Designing a minibinder for Immunity protein 21

A histidine sits on a short helix of the target, surrounded by acidic side chains and glycine-rich loops. This patch belongs to Immunity protein 21 of a polymorphic toxin system from Actinomycetes, and a 69-residue minibinder faces it with four strands and a loop.

Target sequence: MARYADTAVVPGAVRWVESGGGPLIAVPEAVLPFWAGADGDETSSDHDRACDLDGHVGLLPVGDSRALVLGREPAATTYLPEHAAFVRHHAADSAAGPFADGPLADVAAALDAAGWEPEVRWRVPGPVVLFDAARPGRTVRDGDHVRVELAPGRYGVRAARVATGPRTWLGLVRLRPLTD

Starting binder: GIVARRKVKNSKGKDYTINVQKYPDSGRYSAYIKDSDNKYGYLDLPPLPSDITLDEFVEAAKKAVEELP

Predicted complex (target, then binder):
Amino acid sequence: MARYADTAVVPGAVRWVESGGGPLIAVPEAVLPFWAGADGDETSSDHDRACDLDGHVGLLPVGDSRALVLGREPAATTYLPEHAAFVRHHAADSAAGPFADGPLADVAAALDAAGWEPEVRWRVPGPVVLFDAARPGRTVRDGDHVRVELAPGRYGVRAARVATGPRTWLGLVRLRPLTD
Amino acid sequence: GIVARRKVKNSKGKDYTINVQKYPDSGRYSAYIKDSDNKYGYLDLPPLPSDITLDEFVEAAKKAVEELP
Repeated sequence: MARYADTAVVPGAVRWVESGGGPLIAVPEAVLPFWAGADGDETSSDHDRACDLDGHVGLLPVGDSRALVLGREPAATTYLPEHAAFVRHHAADSAAGPFADGPLADVAAALDAAGWEPEVRWRVPGPVVLFDAARPGRTVRDGDHVRVELAPGRYGVRAARVATGPRTWLGLVRLRPLTD
Repeated sequence: GIVARRKVKNSKGKDYTINVQKYPDSGRYSAYIKDSDNKYGYLDLPPLPSDITLDEFVEAAKKAVEELP
């Protein structure tokens, strides 16, 4: 029986991460210093590698591990442990950005309606950190990020995009622990 | 993904690389730039037509770079 007793209670506000226009990335904390973001040559940065991925999710080598790229449209993203899922909010007309409980009210229905893409496999050495892929990993503590507690192991990762209104969508990236 | 790259100079002769992305779901374009000092950022553009072509978007991006420091 795992418990969260010593952290007392994190207040109910959900922390969202946004990018300047590119992908977000979840990098294992152990290899954060190896992610260079947009630093480096004009056309060969780590950020360029992340931008070249075309799927909703993709994997990139970072140090001796792999990071999970959350790609396609830029979207404010959070992680919901109760669903083992990243949730991305897309709004074509919204200037308001993400709300603490607005887009999240639809998550259970969206999970039920999701048309999942084929699963990819991701080996995770421990906690990961979600942040704008343009940022070097060494700077993550100084800006917007979400740290995700994950047990070491292999995960099946699958993504879906679900309409929640005429011009709004949720992107879902669900993690499934693999038993081998 | 990145659909175009251009090397350009601003009005003061400073070098920039423009990287143009197409967002697959909306079909809209965006551009991120890197200058000769390795400073990175997404380019602010005025509102553009929803049916803009890649070539037209690239020209709008080049015009916006002209005014950068």

Every structure here is a computed model, and every binding outcome is a prediction rather than a measurement. All swaps are in the binder, and each mutant is built from and compared with the current lead, the best design so far.

1. Problem: Binder Arg5, on strand 1, rests against target Thr43 and forms a salt bridge with Asp48. Is the R5H mutant predicted to bind less or more avidly than the starting design? Solution: Far less avidly. No reliable pose emerges, probably because histidine, shorter and mostly neutral, lacks arginine's reach and charge.

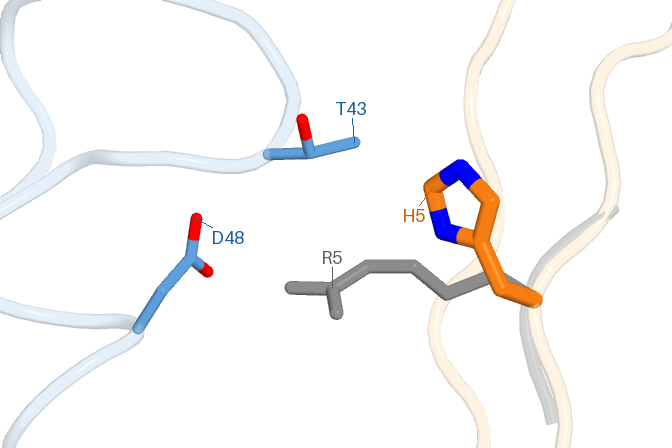
R5H overlaid on the earlier pose, with the old side chain gray, the new one orange, and target Thr43 and Asp48 blue. In every panel, a dashed line is a polar contact in that particular model; the text counts only contacts that most of the models share.

2. Problem: Assume R5F+Y32I+Y42R is introduced. Besides Arg5, this replaces binder Tyr32 (strand 3) and Tyr42 (strand 4), which both touch target His47. Tyr42 also covers target Gly20, Gly21 and Gly22, hydrogen bonding to the Gly22 backbone. Is binding predicted to drop? Solution: Yes, sharply. The model cannot place the binder with confidence. Flat rings plausibly suit the exposed glycine backbone, but no single swap can be blamed.

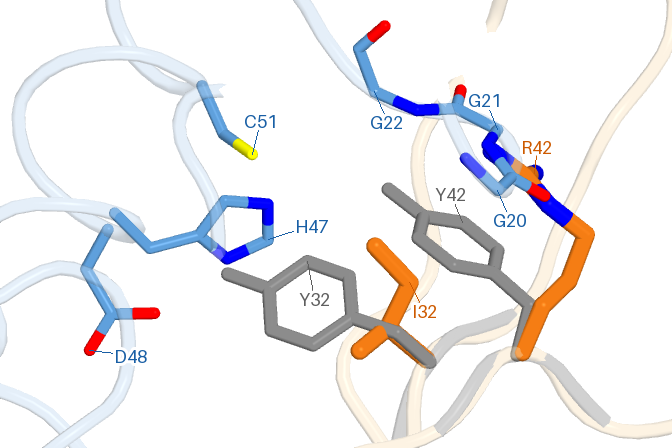
Y42R and Y32I overlaid on the earlier pose, near target Gly20 to Gly22 and His47.

3. Problem: R5N+Y42E changes the binder residues facing target Asp48 and the glycine loop. Is predicted binding lost? Solution: Yes, it declines steeply, and no dependable complex results. Removing a positive charge while adding a negative one probably suits this acidic surface poorly.

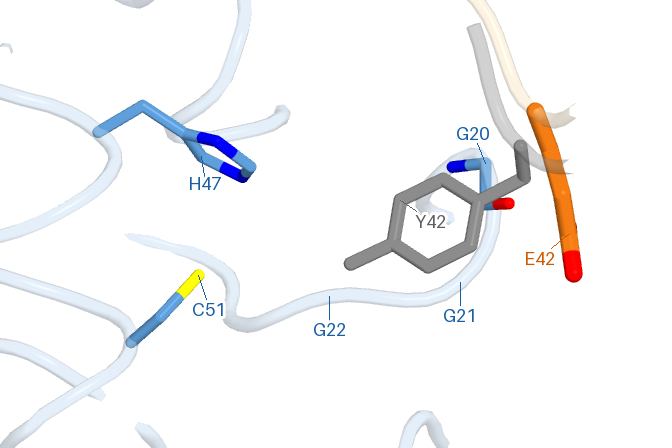
Y42E with target Gly20 to Gly22, His47 and Cys51.

4. Problem: Binder Ile2 (strand 1) touches target Cys51. Binder Tyr23 (strand 2) lies against target Glu73 and Pro74 and hydrogen bonds to the Gly21 backbone, while the binder loop's Asp25 pairs with target Arg72 and Arg161. Does I2F+Y23L+D25T leave the target bound more firmly? Solution: No, much less firmly, by prediction. The pose is uncertain; losing the aspartate's charge or the tyrosine's ring may contribute, as may the bulkier phenylalanine.

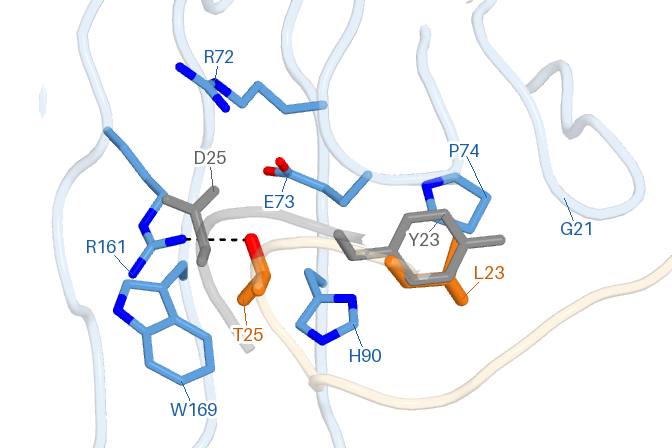
D25T and Y23L with target residues including Arg72, Glu73, Pro74 and Arg161.

5. Problem: Ser26, in the binder's loop, hydrogen bonds to target Glu73 through both side chain and backbone. Does the S26H mutant hold on as well as the current lead? Solution: No, it is predicted to hold on less well. His26 still hydrogen bonds to Glu73 and leans on it, but the backbone bonds from binder positions 25 and 26 vanish. The larger ring seems to disturb the loop's fit, outweighing new packing elsewhere.

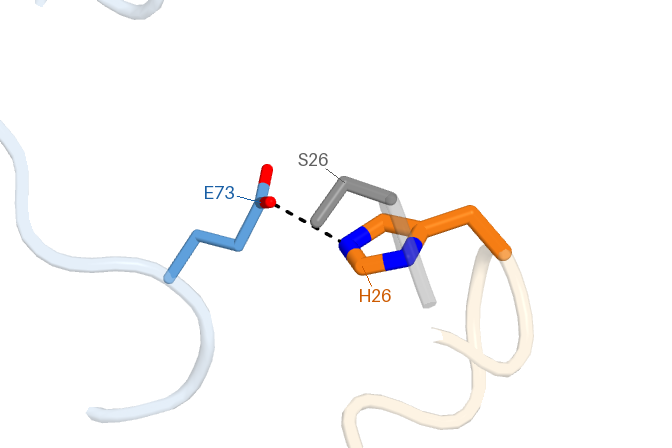
S26H beside target Glu73.

6. Problem: R5Y puts an aromatic ring where binder Arg5 meets target Thr43 and Asp48. Should we expect less or more avid binding? Solution: The prediction is far less avid binding, without a trustworthy pose. Tyrosine is large and can donate a hydrogen bond, so those properties alone apparently cannot replace arginine.

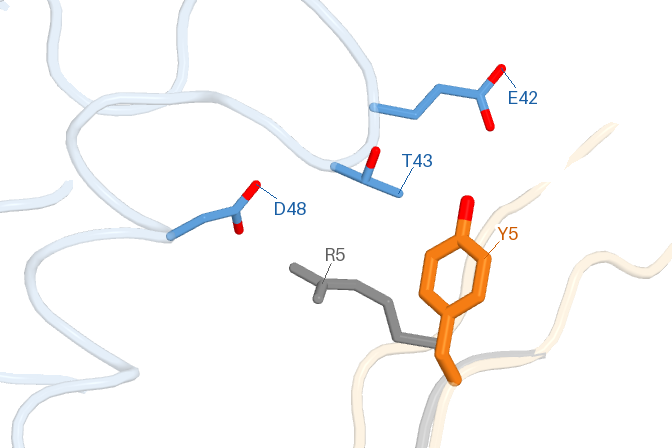
R5Y overlaid on the earlier pose, near target Glu42, Thr43 and Asp48.

7. Problem: Binder Gly1 (strand 1) only grazes target Cys51, and binder Tyr40 (strand 4) sits against target Ala38 and Ala134. Assume G1Y+Y40F is introduced. Is binding predicted to drop? Solution: No, it is predicted to rise, and this mutant becomes the current lead. Tyr1 rests on target Asp54, while Phe40 keeps the alanine contacts and adds target His47. Either swap could supply the gain through better packing. Binder Arg5 loses its salt bridge here, so that pairing alone may not explain its value.

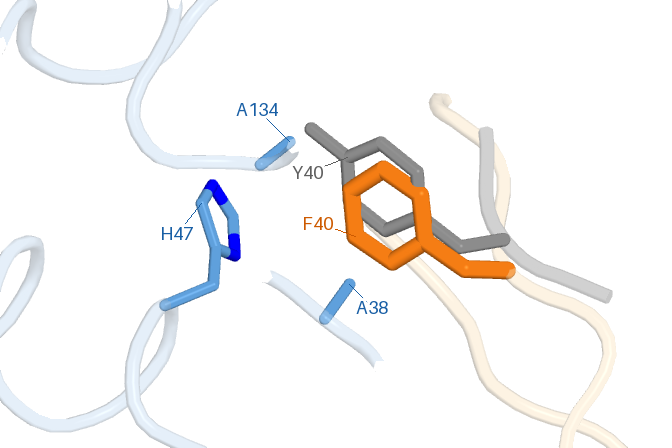
Y40F among target Ala38, His47 and Ala134.

8. Problem: Y23R+R28M+F40Y alters binder Tyr23, beside target Glu73 and Pro74; binder Arg28 (strand 3), which has no consistent partner; and binder Phe40, against target Ala38, His47 and Ala134. Is binding lost? Solution: Yes, predicted binding falls heavily, leaving no convincing pose. Since the starting design docks with Tyr40, the other swaps are likelier suspects, though neither is isolated.

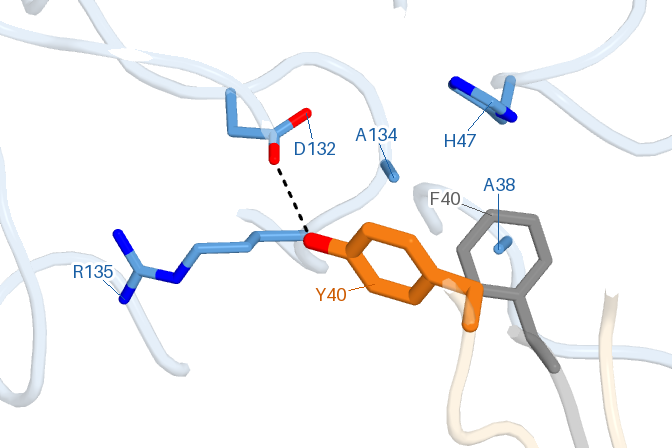
F40Y with target Ala38, His47, Asp132, Ala134 and Arg135.

9. Problem: Binder Asn19, on strand 2, only brushes target Glu42 and Asp48. Does N19T leave the target bound more firmly than the current lead does? Solution: Yes, more firmly in the prediction, and the swap is kept. Thr19 makes no lasting contact itself. However, binder Arg5 regains its salt bridge with target Asp48 and hydrogen bonds to the Thr43 backbone, and binder Ile2 reaches Asp48 too. Threonine favors strands and may help by settling its neighbors.

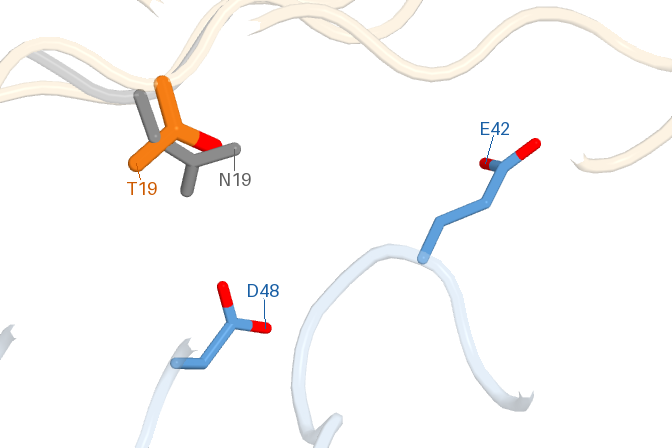
N19T near target Glu42 and Asp48.

10. Problem: With binder Arg5 now bonded to target Thr43 and Asp48, does the R5N mutant hold on as well as before? Solution: No, its predicted hold is far weaker, and its placement is unresolved. Asparagine is presumably too short and lacks the charge. This swap, also present in mutant 3, is damaging on its own.

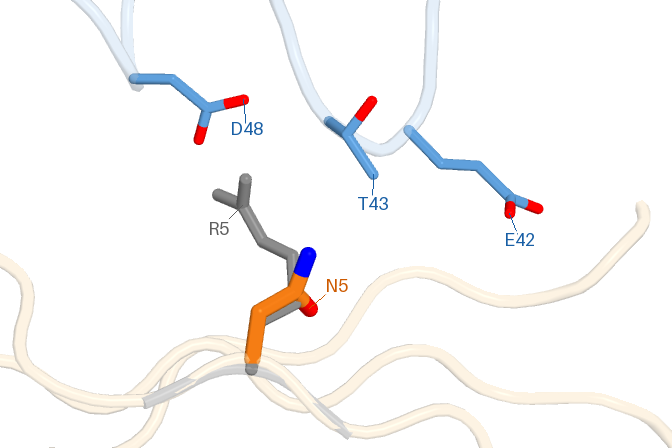
R5N overlaid on the earlier pose, near target Glu42, Thr43 and Asp48.

11. Problem: Binder Tyr1 lies against target Asp54. Does the Y1W mutant bind less or more avidly than the current lead? Solution: Far less avidly, according to the prediction. Trp1 still touches Asp54, so the contacts do not explain the loss.

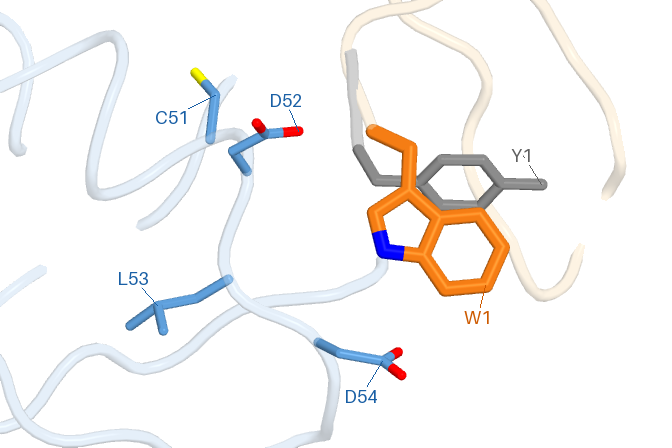
Y1W with target Cys51, Asp52, Leu53 and Asp54.

12. Problem: Binder Thr17 (strand 2) hydrogen bonds to target Glu42, and binder Tyr23 and Ser26 both meet target Glu73. Assume T17S+Y23N+S26E is introduced. Is binding predicted to drop? Solution: Yes, greatly, and no credible pose remains. The new Glu26 may repel Glu73, and asparagine offers less packing surface than tyrosine, but these effects cannot be separated.

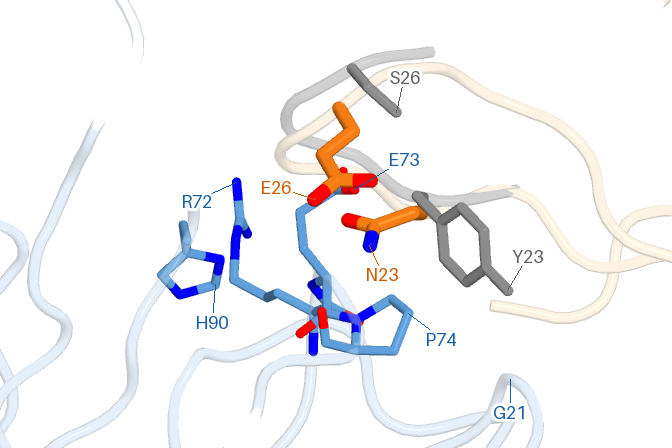
Y23N and S26E overlaid on the earlier pose, near target Gly21, Arg72, Glu73 and Pro74.

13. Problem: On binder strand 2, Gln21 hydrogen bonds to the backbone of target Gly21, and Lys22 has no regular contact. Binder Asn38 (strand 4) skims target Gly40. Is binding lost with Q21N+K22Y+N38G? Solution: No, a gain is predicted, and the current lead takes all three swaps. Asn21 just grazes target Cys51, while Tyr22 and Gly38 have no stable partners. Elsewhere, binder Tyr23 gains packing against target Arg72, and binder Asp25 hydrogen bonds to target His56 and no longer crowds the like-charged Glu73. The benefit may be indirect, and no one swap earns the credit.

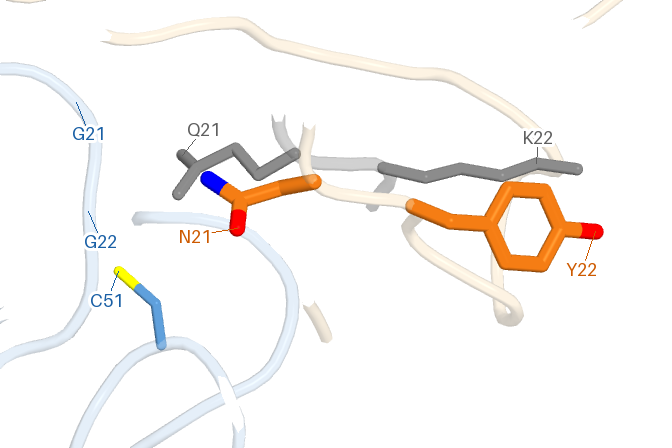
Q21N and K22Y with target Gly21, Gly22 and Cys51.

14. Problem: Binder Ser26 hydrogen bonds to target Glu73, and binder Tyr32 now touches target His47 and Cys51 and bonds to Asp48. Binder Lys34 (strand 3) lies along target Glu42 and bonds to the backbone of Ala38, Gly40 and Asp41. Does S26A+Y32M+K34Q give a firmer grip? Solution: No, the predicted grip is much looser, with no settled pose. Each swap removes a hydroxyl or a charge, so the loss may be shared.

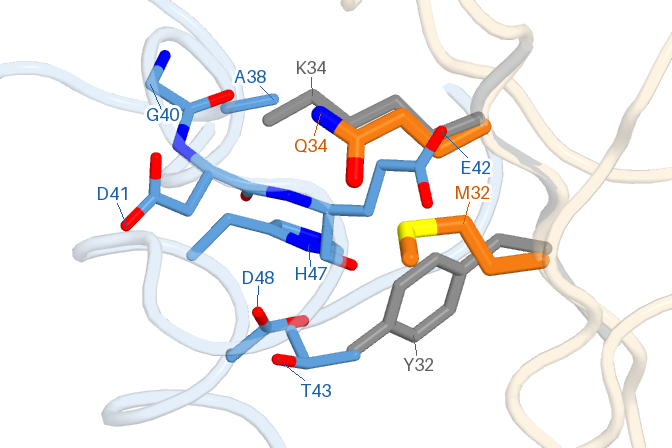
K34Q and Y32M overlaid on the earlier pose, near target Ala38, Gly40 to Thr43, His47 and Asp48.

15. Problem: In the current lead, binder Arg28 forms a salt bridge with target Glu73. Does the R28W mutant hold on as well? Solution: No, it is predicted to hold on far less well. Trp28 finds no steady partner, and binder Thr17 loses its packing against target Glu42, although binder Asp25 gains some against target Arg72. The missing charge pair is the likeliest cause.

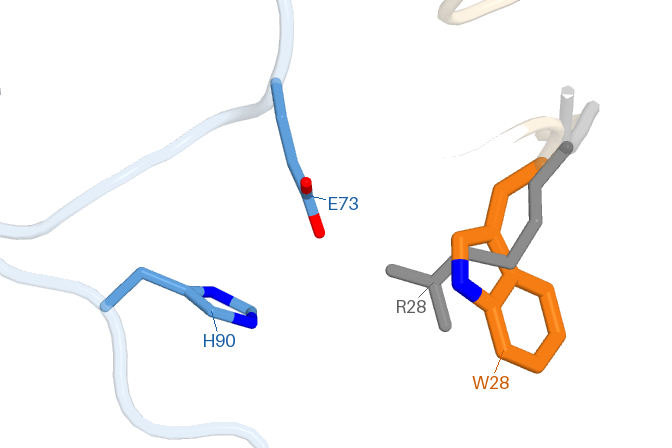
R28W with target Glu73 and His90.

16. Problem: The binder loop's Pro24 rests on target Arg72, and binder Lys34 engages the target backbone around Gly40. Does P24E+K34E bind less or more avidly? Solution: Far less avidly in the prediction, which yields no secure pose. Glutamate cannot donate lysine's hydrogen bonds and is probably repelled by the acidic loop; losing proline's stiffness may also matter.

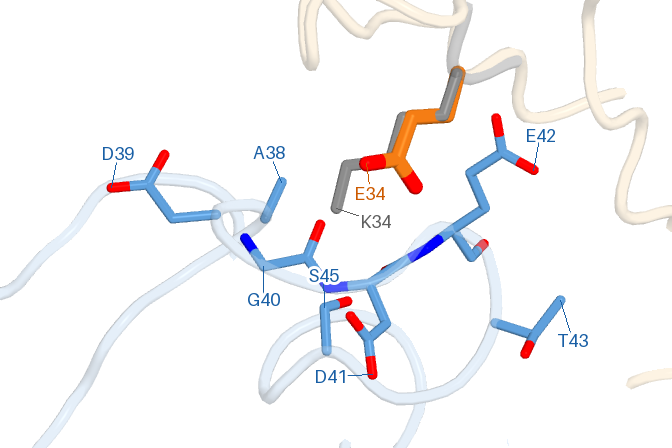
K34E overlaid on the earlier pose, near target Ala38 to Thr43 and Ser45.

The best design overall is mutant 13, carrying G1Y+N19T+Q21N+K22Y+N38G+Y40F. It is predicted to bind far better than the start, and its interface is modelled with confidence.

Final binder: YIVARRKVKNSKGKDYTITVNYYPDSGRYSAYIKDSDGKFGYLDLPPLPSDITLDEFVEAAKKAVEELP

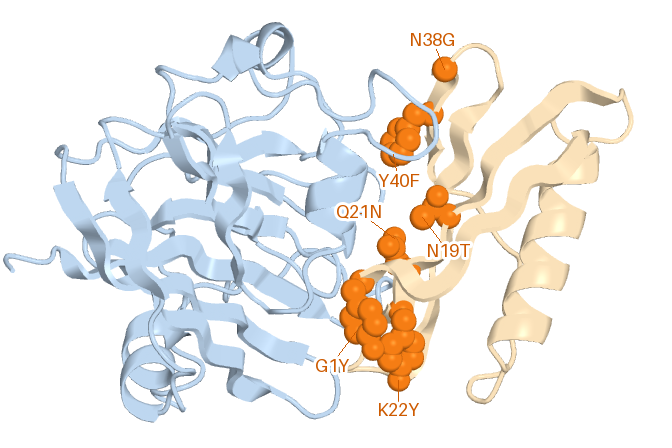
The final complex, with the target pale blue, the binder pale orange and the side chains that differ from the start as orange spheres.

What does this target want? The predictions favor positive side chains facing its acidic surface. The clearest cases, each tested alone, are binder Arg5 at target Thr43 and Asp48, and binder Arg28 at target Glu73. Binder Lys34, against the target backbone around Gly40, fits the pattern, though it is changed only alongside other residues.

The favored models also place aromatic rings on the target: binder Tyr32, Phe40 and Tyr42 around target His47, with Tyr42 covering the glycine loop; binder Tyr23 along target Arg72 to Pro74; and binder Tyr1 on target Asp52 and Asp54. Small hydroxyl residues, binder Thr17 and Ser26, bond to target Glu42 and Glu73 respectively, while binder Asp25 meets a basic spot at target Arg72 and Arg161. Most of these assignments rest on modelled contacts and combined swaps.

The predictions argue against replacing Arg5, putting tryptophan at binder position 1 or 28, or putting histidine at 26. Every combination that adds a glutamate at the interface also fares badly. Predicted gains instead come from keeping the main contacts while adjusting nearby positions, including some, such as binder position 19, that hardly meet the target at all.